# Side-chain substitutions in a minibinder for a hemerythrin-like protein

The target is a hemerythrin-like domain-containing protein from Agaricomycetes.

Target sequence: MQNRGDSNARTAQAEATRNNAGGSLPPLTDHEERQYNQFARKMTHFHTYLQREYETAYELADGSFSKRGMSLIAYLDSVDEFRTHLTTHHDIEEVHIFPVLGKRMPEFRPNERHKTSHKLIHDGLDQLEAIVQKFRDTPSTYKPEVMRNTLDSFRDVLYHHLAEEVRDLSAENMRKYWTISELSKIPF

Starting minibinder: MSKELEELIHINWHNDELFEKLFNDFELKGDPTYYKENGFTDEKDKIAVRYYFKVYKLAKEQQ

Predicted complex (target, then binder):
């Protein structure tokens, strides 16, 4: 009499949904969950790379780049490379990805959390670009605390945004807006 | 953003022979200008391609 199969779970969940008027969705199978999570997994790869670049820029700012055989100019080049990667990442999202997601998902529309976070992060990246250029022009003025204060100015917005974006791409959220067959419309 | 870059964005990283070939060429030559014979000539596109391959490389190392 005790059943453990997905069919029993789906039956019980469907009855609970009817009885609760707009209650929870039925559990996904493992296969369905993998299909719905594909975008969160791919996005996590990008976010892991960007966070590693941020953490490296922060760690080396105290002059320890020299212990890795880097000149100050090489260090500044790597910070600017992080800046361009993050800018490129957000440009691709805003031009190619968010417009498709936003057709159904409010979270990805222009006046919502992710585009707003991109603007705040972009303001921090403009400050970062300016101080990198200043230190390139006059290397003797380099100050670790100025670099770290600039990085700190957008850290919380960046890290919160990166985590929130992956959560909004989770299988739990994607299933609310897309069927499995519709996932091929999403361009990443 | 060029059409060539849009194509790369949409490629399935784990199951696409074209993507794997392009990644291997990038690793060997270090220059995305080899994409589709004419390559990438726009600097913003080159940055994006280098970024994508660096992310992919890290993702492979963590599997």
């Amino acid at each position: 009499m005790q059943n453990r199969g997905d069919s029993n779970a789906r039956t019980a969940q469907a009855e609970a949904t009817r009885n609760n008027a707009g209650g929870s969705l039925p559990p996904l199978t493992d296969h369905e969950e993998r299909q719905y999570n594909q975008f969160a997994r791919k996005m996590t790869h990008f976010h892991t790379y960007l966070q590693r670049e941020y953490e490296t820029a922060y760690e080396l700012a105290d002059g320890s780049f020299s212990k890795r055989g880097m000149s100050l100019i090489a260090y500044l080049d790597s910070v600017d490379e992080f800046r361009t990667h993050l800018t490129t990442h957000h440009d691709i999202e805003e031009v190619h990805i968010f417009p498709v997601l936003g057709k159904r998902m409010p979270e990805f529309r222009p006046n919502e959390r992710h585009k707003t976070s991109h603007k705040l992060i972009h303001d921090g990246l403009d400050q970062l670009e300016a101080i990198v250029q200043k230190f390139r022009d006059t290397p003797s003025t380099y100050k670790p605390e100025v670099m770290r204060n600039t990085l700190d100015s957008f850290r919380d917005v960046l890290y919160h945004h990166l985590a929130e974006e992956v959560r909004d791409l989770s299988a739990e959220n994607m299933r609310k807006y897309w069927t499995i067959s519709e996932l091929s419309k999403i361009p990443f | 953003m060029s059409k060539e870059l849009e194509e790369l964005i949409h490629i399935n990283w784990h199951n696409d022979e074209l993507f794997e070939k392009l990644f291997n060429d990038f690793e060997l030559k270090g220059d995305p200008t080899y994409y589709k014979e004419n390559g990438f000539t726009d600097e913003k596109d080159k940055i994006a391609v280098r970024y994508y391959f660096k992310v992919y490389k890290l993702a492979k190392e963590q599997q």

All structures here are computed models of binder and target, and the binding outcomes are predictions drawn from them, not measurements.

## 1. A48R

Substituting A48R in helix 4 of the starting binder makes predicted binding much weaker. The alanine only grazes target T88 and I92, and with arginine the binder has no reliable modelled pose. A long, charged side chain may not fit where a methyl group does.

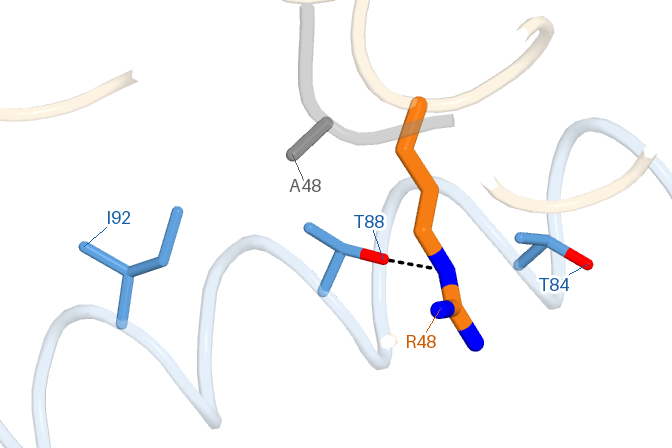
A48R beside target T84, T88 and I92, with the old side chain in gray, the new one in orange and target residues in blue. Dashes in these pictures mark polar contacts in a single prediction; the text follows the consensus of the predictions, so the two can differ.

## 2. I11T

The I11T candidate, altered in helix 1, ranks far worse than the parent, still the starting design. Isoleucine brushes target K42, while threonine makes no lasting contact. Binder M1, I9 and W13 also lose their packing on target H96, I92 and K42, respectively. Threonine is more polar and less suited to helices, so it may unsettle this whole segment.

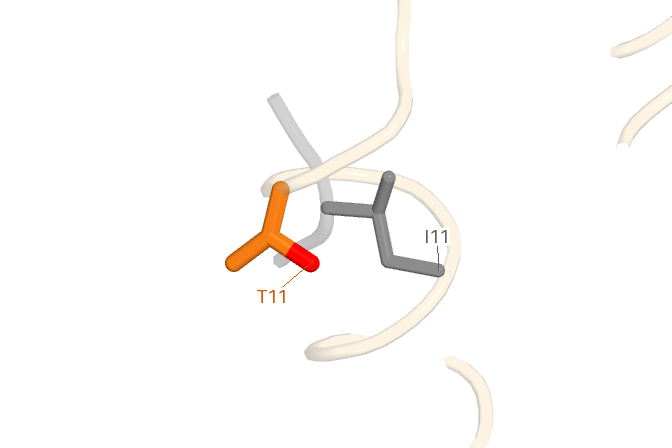
I11T, with no target residue near enough to be drawn.

## 3. K54F

K54F, in helix 4, is predicted to diminish binding sharply. The lysine lies against target Y49 and forms a salt bridge with target E81. Phenylalanine offers a nonpolar surface but no charge, and the candidate's placement becomes uncertain, suggesting that the charge pairing matters.

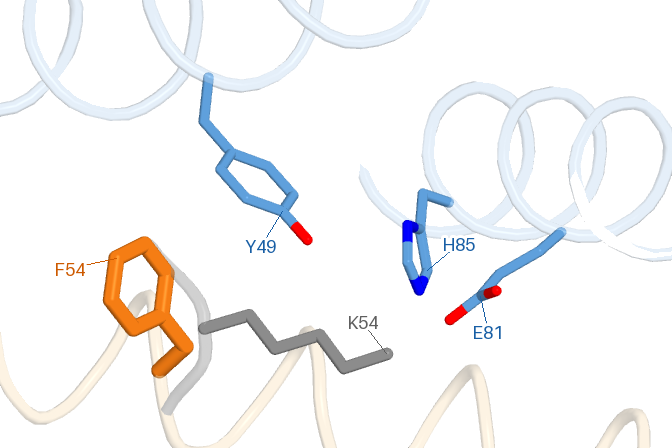
K54F with target Y49, E81 and H85.

## 4. A48S and Y51F

Together, the helix 4 substitutions A48S and Y51F have a strongly negative predicted effect. In the parent, Y51 nestles among target F46, Y49, L50, H85 and H89, and hydrogen-bonds to H89. The candidate removes its hydroxyl, adds one at position 48 near target T88 and I92, and yields no dependable pose. This pair alone cannot tell us which change is responsible.

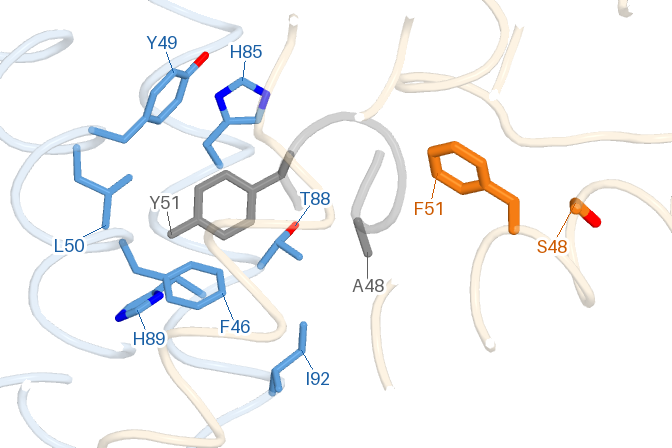
A48S and Y51F overlaid on the parent's pose, among target F46, Y49, H85, T88, H89 and I92.

## 5. K54Y

With K54Y, predicted binding is far weaker. Tyrosine can hydrogen-bond, but it cannot reproduce the lysine's salt bridge to target E81, and no convincing pose emerges. Both aromatic replacements suggest that a ring beside target Y49 is a poor exchange for a flexible, positive side chain.

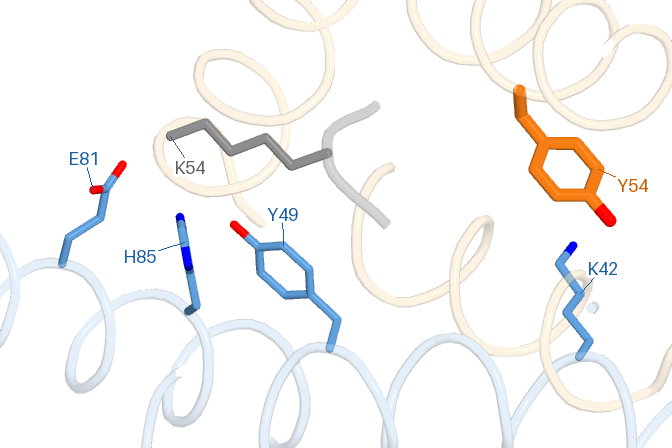
K54Y superimposed on the parent's pose, near target K42, Y49, E81 and H85.

## 6. H10S and Y52F

Combining H10S in helix 1 with Y52F in helix 4 gives a candidate that ranks better. Where histidine rested against target P187, the small serine hydrogen-bonds to that residue's backbone, and binder I9 gains packing on target F188. F52 keeps the tyrosine's contacts with target F46 and I92, nonpolar partners with no obvious need for a hydroxyl. The gain belongs to the pair, and both substitutions pass into the new parent.

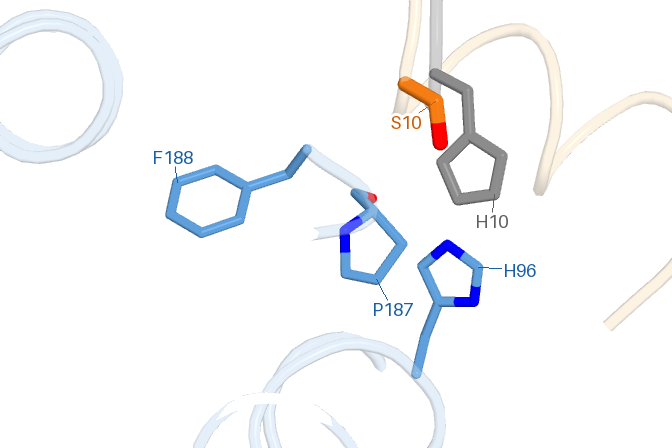
H10S with target H96, P187 and F188.

## 7. A48R

On the updated parent, A48R is predicted to diminish binding greatly. Replacing the alanine that skims target T88 and I92 again leaves the binder without a trustworthy pose. The same result in both backgrounds supports the idea that arginine is poorly accommodated here.

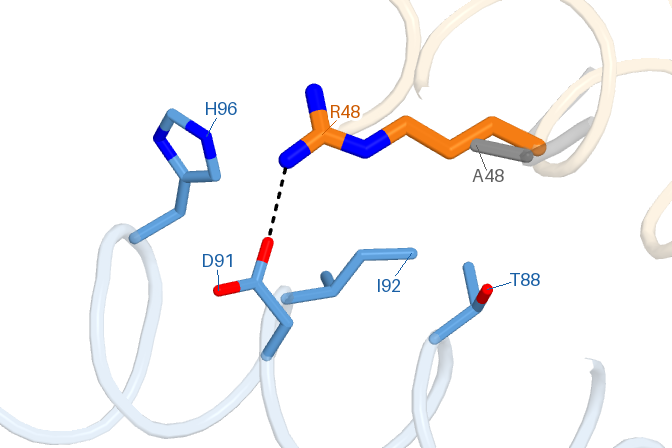
A48R near target T88, D91, I92 and H96.

## 8. E6K

The predicted effect of E6K, in helix 1, is positive. Glutamate and lysine both lie against target H96, so the contacts do not explain the gain. Reversing the charge might improve the broader electrostatics. K6 joins S10 and F52 in the parent.

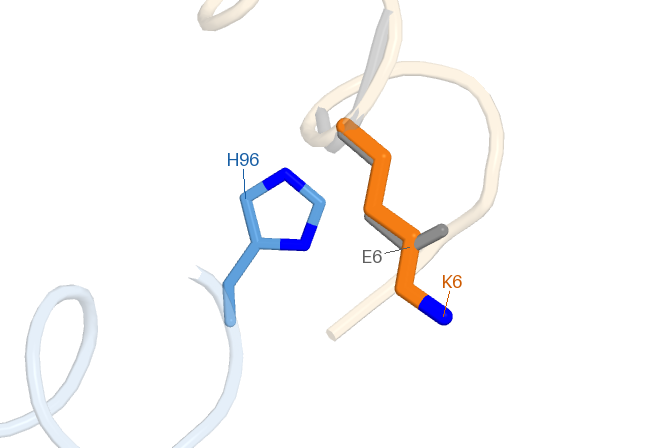
E6K beside target H96.

## 9. I9V and A48E

A candidate carrying I9V in helix 1 and A48E in helix 4 ranks much worse. The parent's I9 packs against target I92, H96 and F188, while its backbone hydrogen-bonds to target K42. Valine shortens that nonpolar side chain, and glutamate brings bulk and charge near target T88 and I92. Either could account for the absence of a well-defined pose.

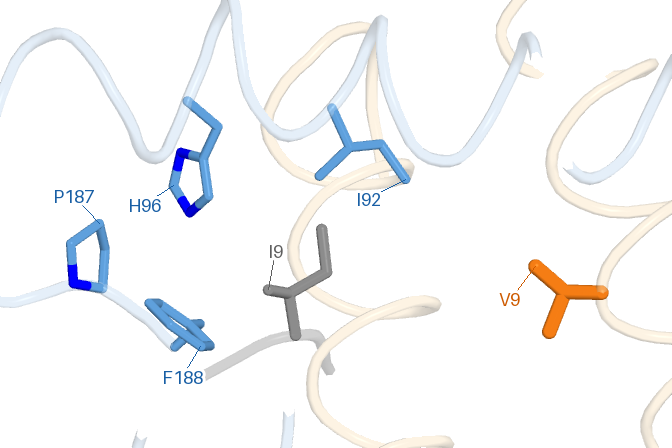
I9V placed on the parent's pose, with target I92, H96, P187 and F188.

## 10. Y51F

Y51F on its own makes predicted binding much weaker. Phenylalanine retains the ring that sits among target F46, Y49, L50, H85 and H89, yet the binder no longer docks reliably. Since only the hydroxyl is removed, its hydrogen bond to H89 is probably important. This substitution could also have been enough to cause the drop in candidate 4.

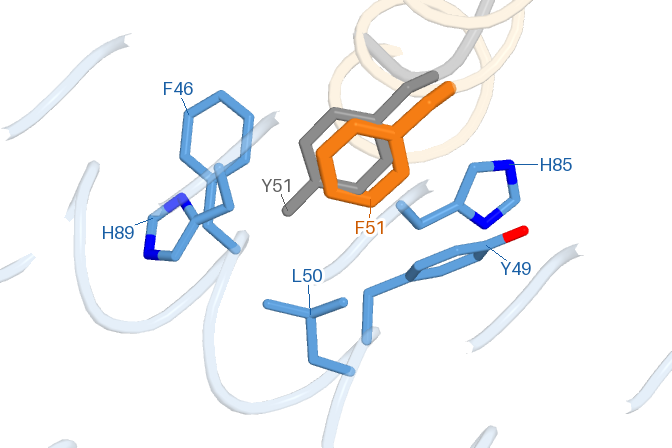
Y51F amid target F46, Y49, L50, H85 and H89.

## 11. S10H

Restoring histidine with S10H has a large negative predicted effect. It removes the serine that hydrogen-bonds to the backbone of target P187, and the pose becomes uncertain. Serine is thus favored in this parent, perhaps because it can approach the target's backbone closely. The starting design does dock with histidine, so the surrounding sequence seems to matter too.

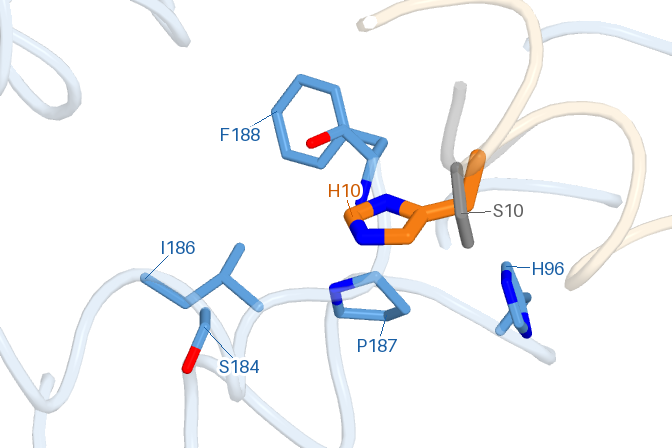
S10H overlaid on the parent's pose, near target H96, S184, I186, P187 and F188.

## 12. Y51D and V55I

Y51D and V55I, both in helix 4, are together predicted to diminish binding severely. Aspartate swaps the ring that reaches target H89 for a short, charged group in a largely aromatic site. Isoleucine enlarges a valine already in contact with target H45, F46 and Y49. No credible pose results, and the two effects cannot be separated.

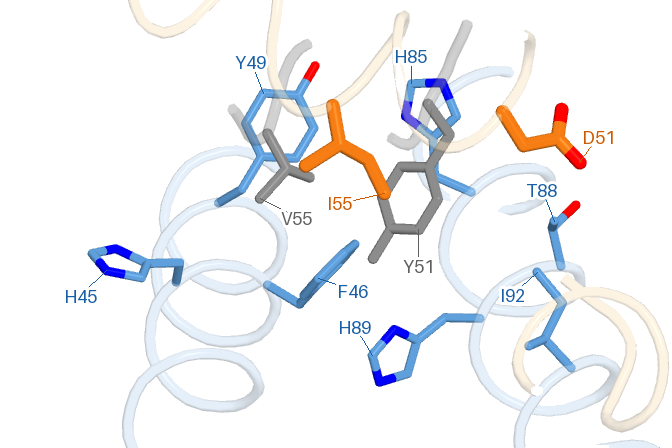
Y51D and V55I superimposed on the parent's pose, with target H45, F46, Y49, H85 and H89.

## 13. I47T and A48I

With the neighboring helix 4 substitutions I47T and A48I, the candidate ranks far worse. I47 packs on target T84, whereas threonine only grazes T84 and T88. The larger I48 does pack on target I92, but binder M1 loses its contact there, K6 leaves target H96, and the backbone of I9 loses its hydrogen bond to target K42. Added bulk at position 48 may displace helix 1, although I47T could also contribute.

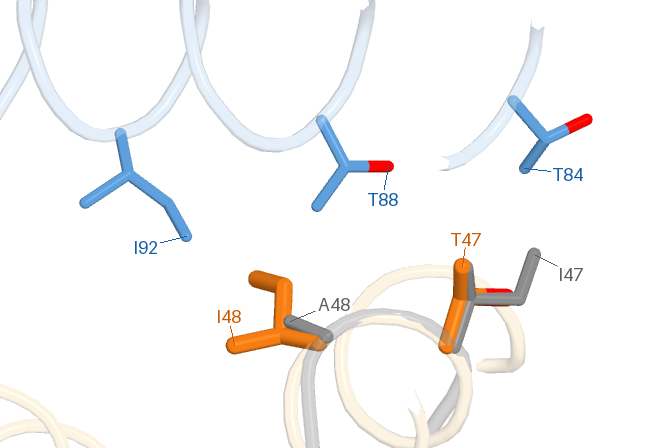
I47T and A48I with target T84, T88 and I92.

## 14. K54E and A59I

Predicted binding is far weaker when helix 4 carries K54E and A59I. Glutamate still lies against target Y49, but the salt bridge to target E81 is gone and like charges are now neighbors. I59 keeps the alanine's contact with target H45, while binder S10 loses its hydrogen bond to target P187. Charge reversal is a plausible cause, consistent with the other position 54 variants, but it is not isolated here.

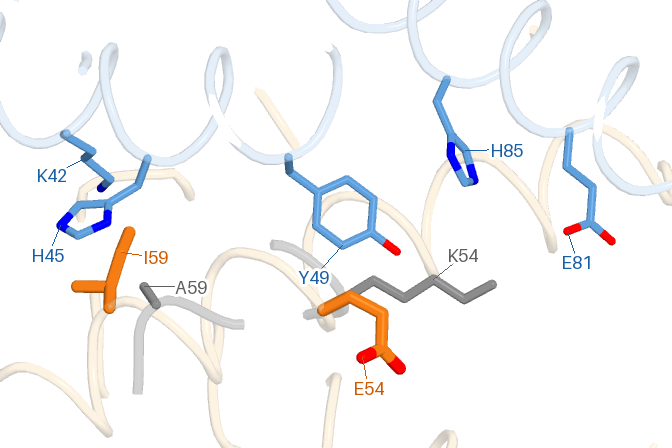
K54E and A59I near target K42, H45, Y49, E81 and H85.

## 15. V55L

The conservative substitution V55L, in helix 4, has a strongly negative predicted effect. Valine fits against target H45, F46 and Y49, whereas the leucine candidate finds no reliable placement. Both side chains are hydrophobic, so the site probably selects for size and shape, with leucine reaching too far.

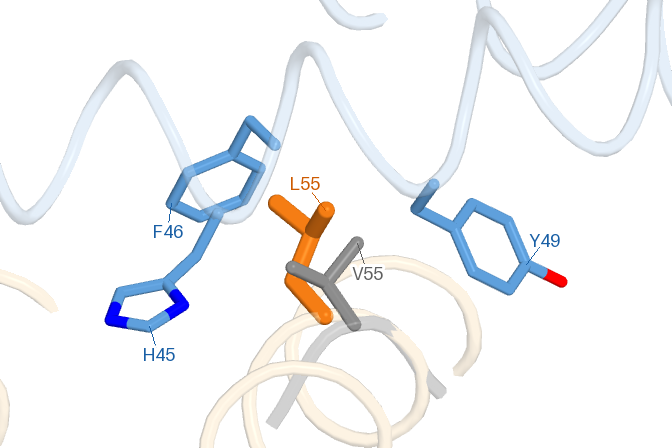
V55L placed on the parent's pose, against target H45, F46 and Y49.

## 16. N12Y

N12Y, in helix 1, is predicted to boost binding. Asparagine has no persistent target contact. Tyrosine packs against target K42 and F46, hydrogen-bonds to target H45, and makes backbone-mediated hydrogen bonds with K42. A large ring with a polar tip appears to suit this mixed surface.

Nearby contacts rearrange as well. Binder S10 gains a hydrogen bond to the backbone of target F188, and binder W13 now packs on target F39 and bonds through its backbone to K42. Meanwhile, binder I9 gives up its contacts with K42 and F188, and binder K6 leaves target H96. This candidate becomes the parent.

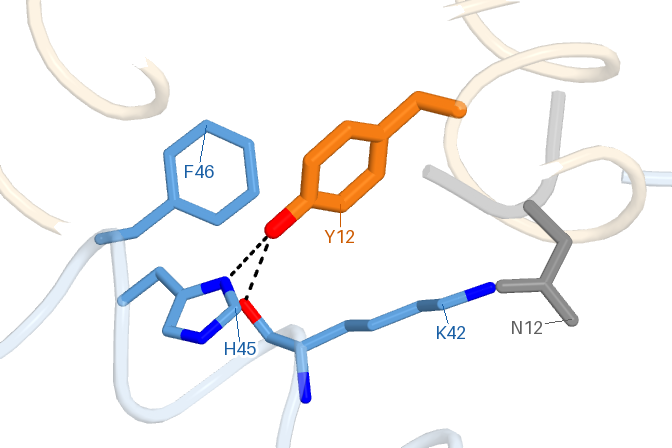
N12Y with target K42, H45 and F46, the old binder overlaid on the new pose.

## 17. I9S and A48K

Pairing I9S in helix 1 with A48K in helix 4 produces a candidate that ranks much worse. Serine loses the isoleucine's packing on target I92 and H96, and binder I47 loses contact with target T84. K48 packs on target T88 and forms a salt bridge with target D91. That new charge pair apparently cannot offset the lost packing, though neither substitution is tested alone.

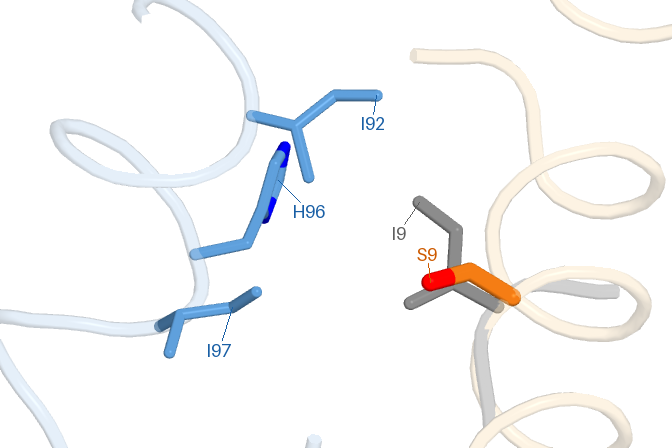
I9S near target I92, H96 and I97.

## The resulting design

The best design is candidate 16, carrying E6K, H10S, N12Y and Y52F. It ranks far better than the start, and its interface is predicted with confidence.

Final minibinder: MSKELKELISIYWHNDELFEKLFNDFELKGDPTYYKENGFTDEKDKIAVRYFFKVYKLAKEQQ

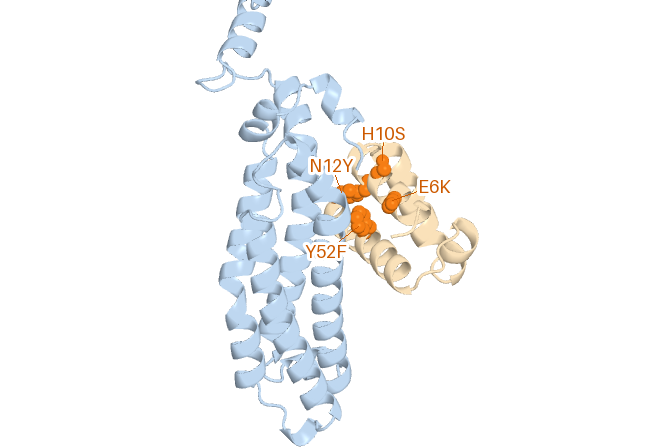
The whole final complex, with the target in pale blue, the binder in pale orange and the side chains that differ from the start as orange spheres.

## What this target wants from a binder

On binder helix 4, the predictions favor tyrosine at 51, with its ring among target F46, Y49 and H85 and its hydroxyl available to H89. They also favor lysine at 54 opposite target E81, a compact valine at 55, and alanine at 48. An aromatic residue at 52 covers target F46 and I92, while binder I47, L58 and A59 extend the packing to target T84, R52 and H45.

On helix 1, the predictions favor serine at 10 beside the target's terminal backbone, tyrosine at 12 against target K42, H45 and F46, and isoleucine at 11. Lysine at 6 is a gain in its own candidate but has no steady target contact in the final model. Binder M1 and I9 supply nonpolar packing on target I92 and H96, and binder W13 lies among target F39, M43, F46, I97 and F188. Binder H14 hydrogen-bonds to the target's terminal backbone, and binder D16 pairs with target K42, though neither these two nor W13 is varied.

The predictions argue against removing the hydroxyl at binder position 51, replacing the positive charge at 54, or introducing arginine at 48, leucine at 55, histidine at 10 or threonine at 11. Shrinking I9 or I47 and placing other residues at 48 also look unfavorable, although that evidence comes only from paired substitutions.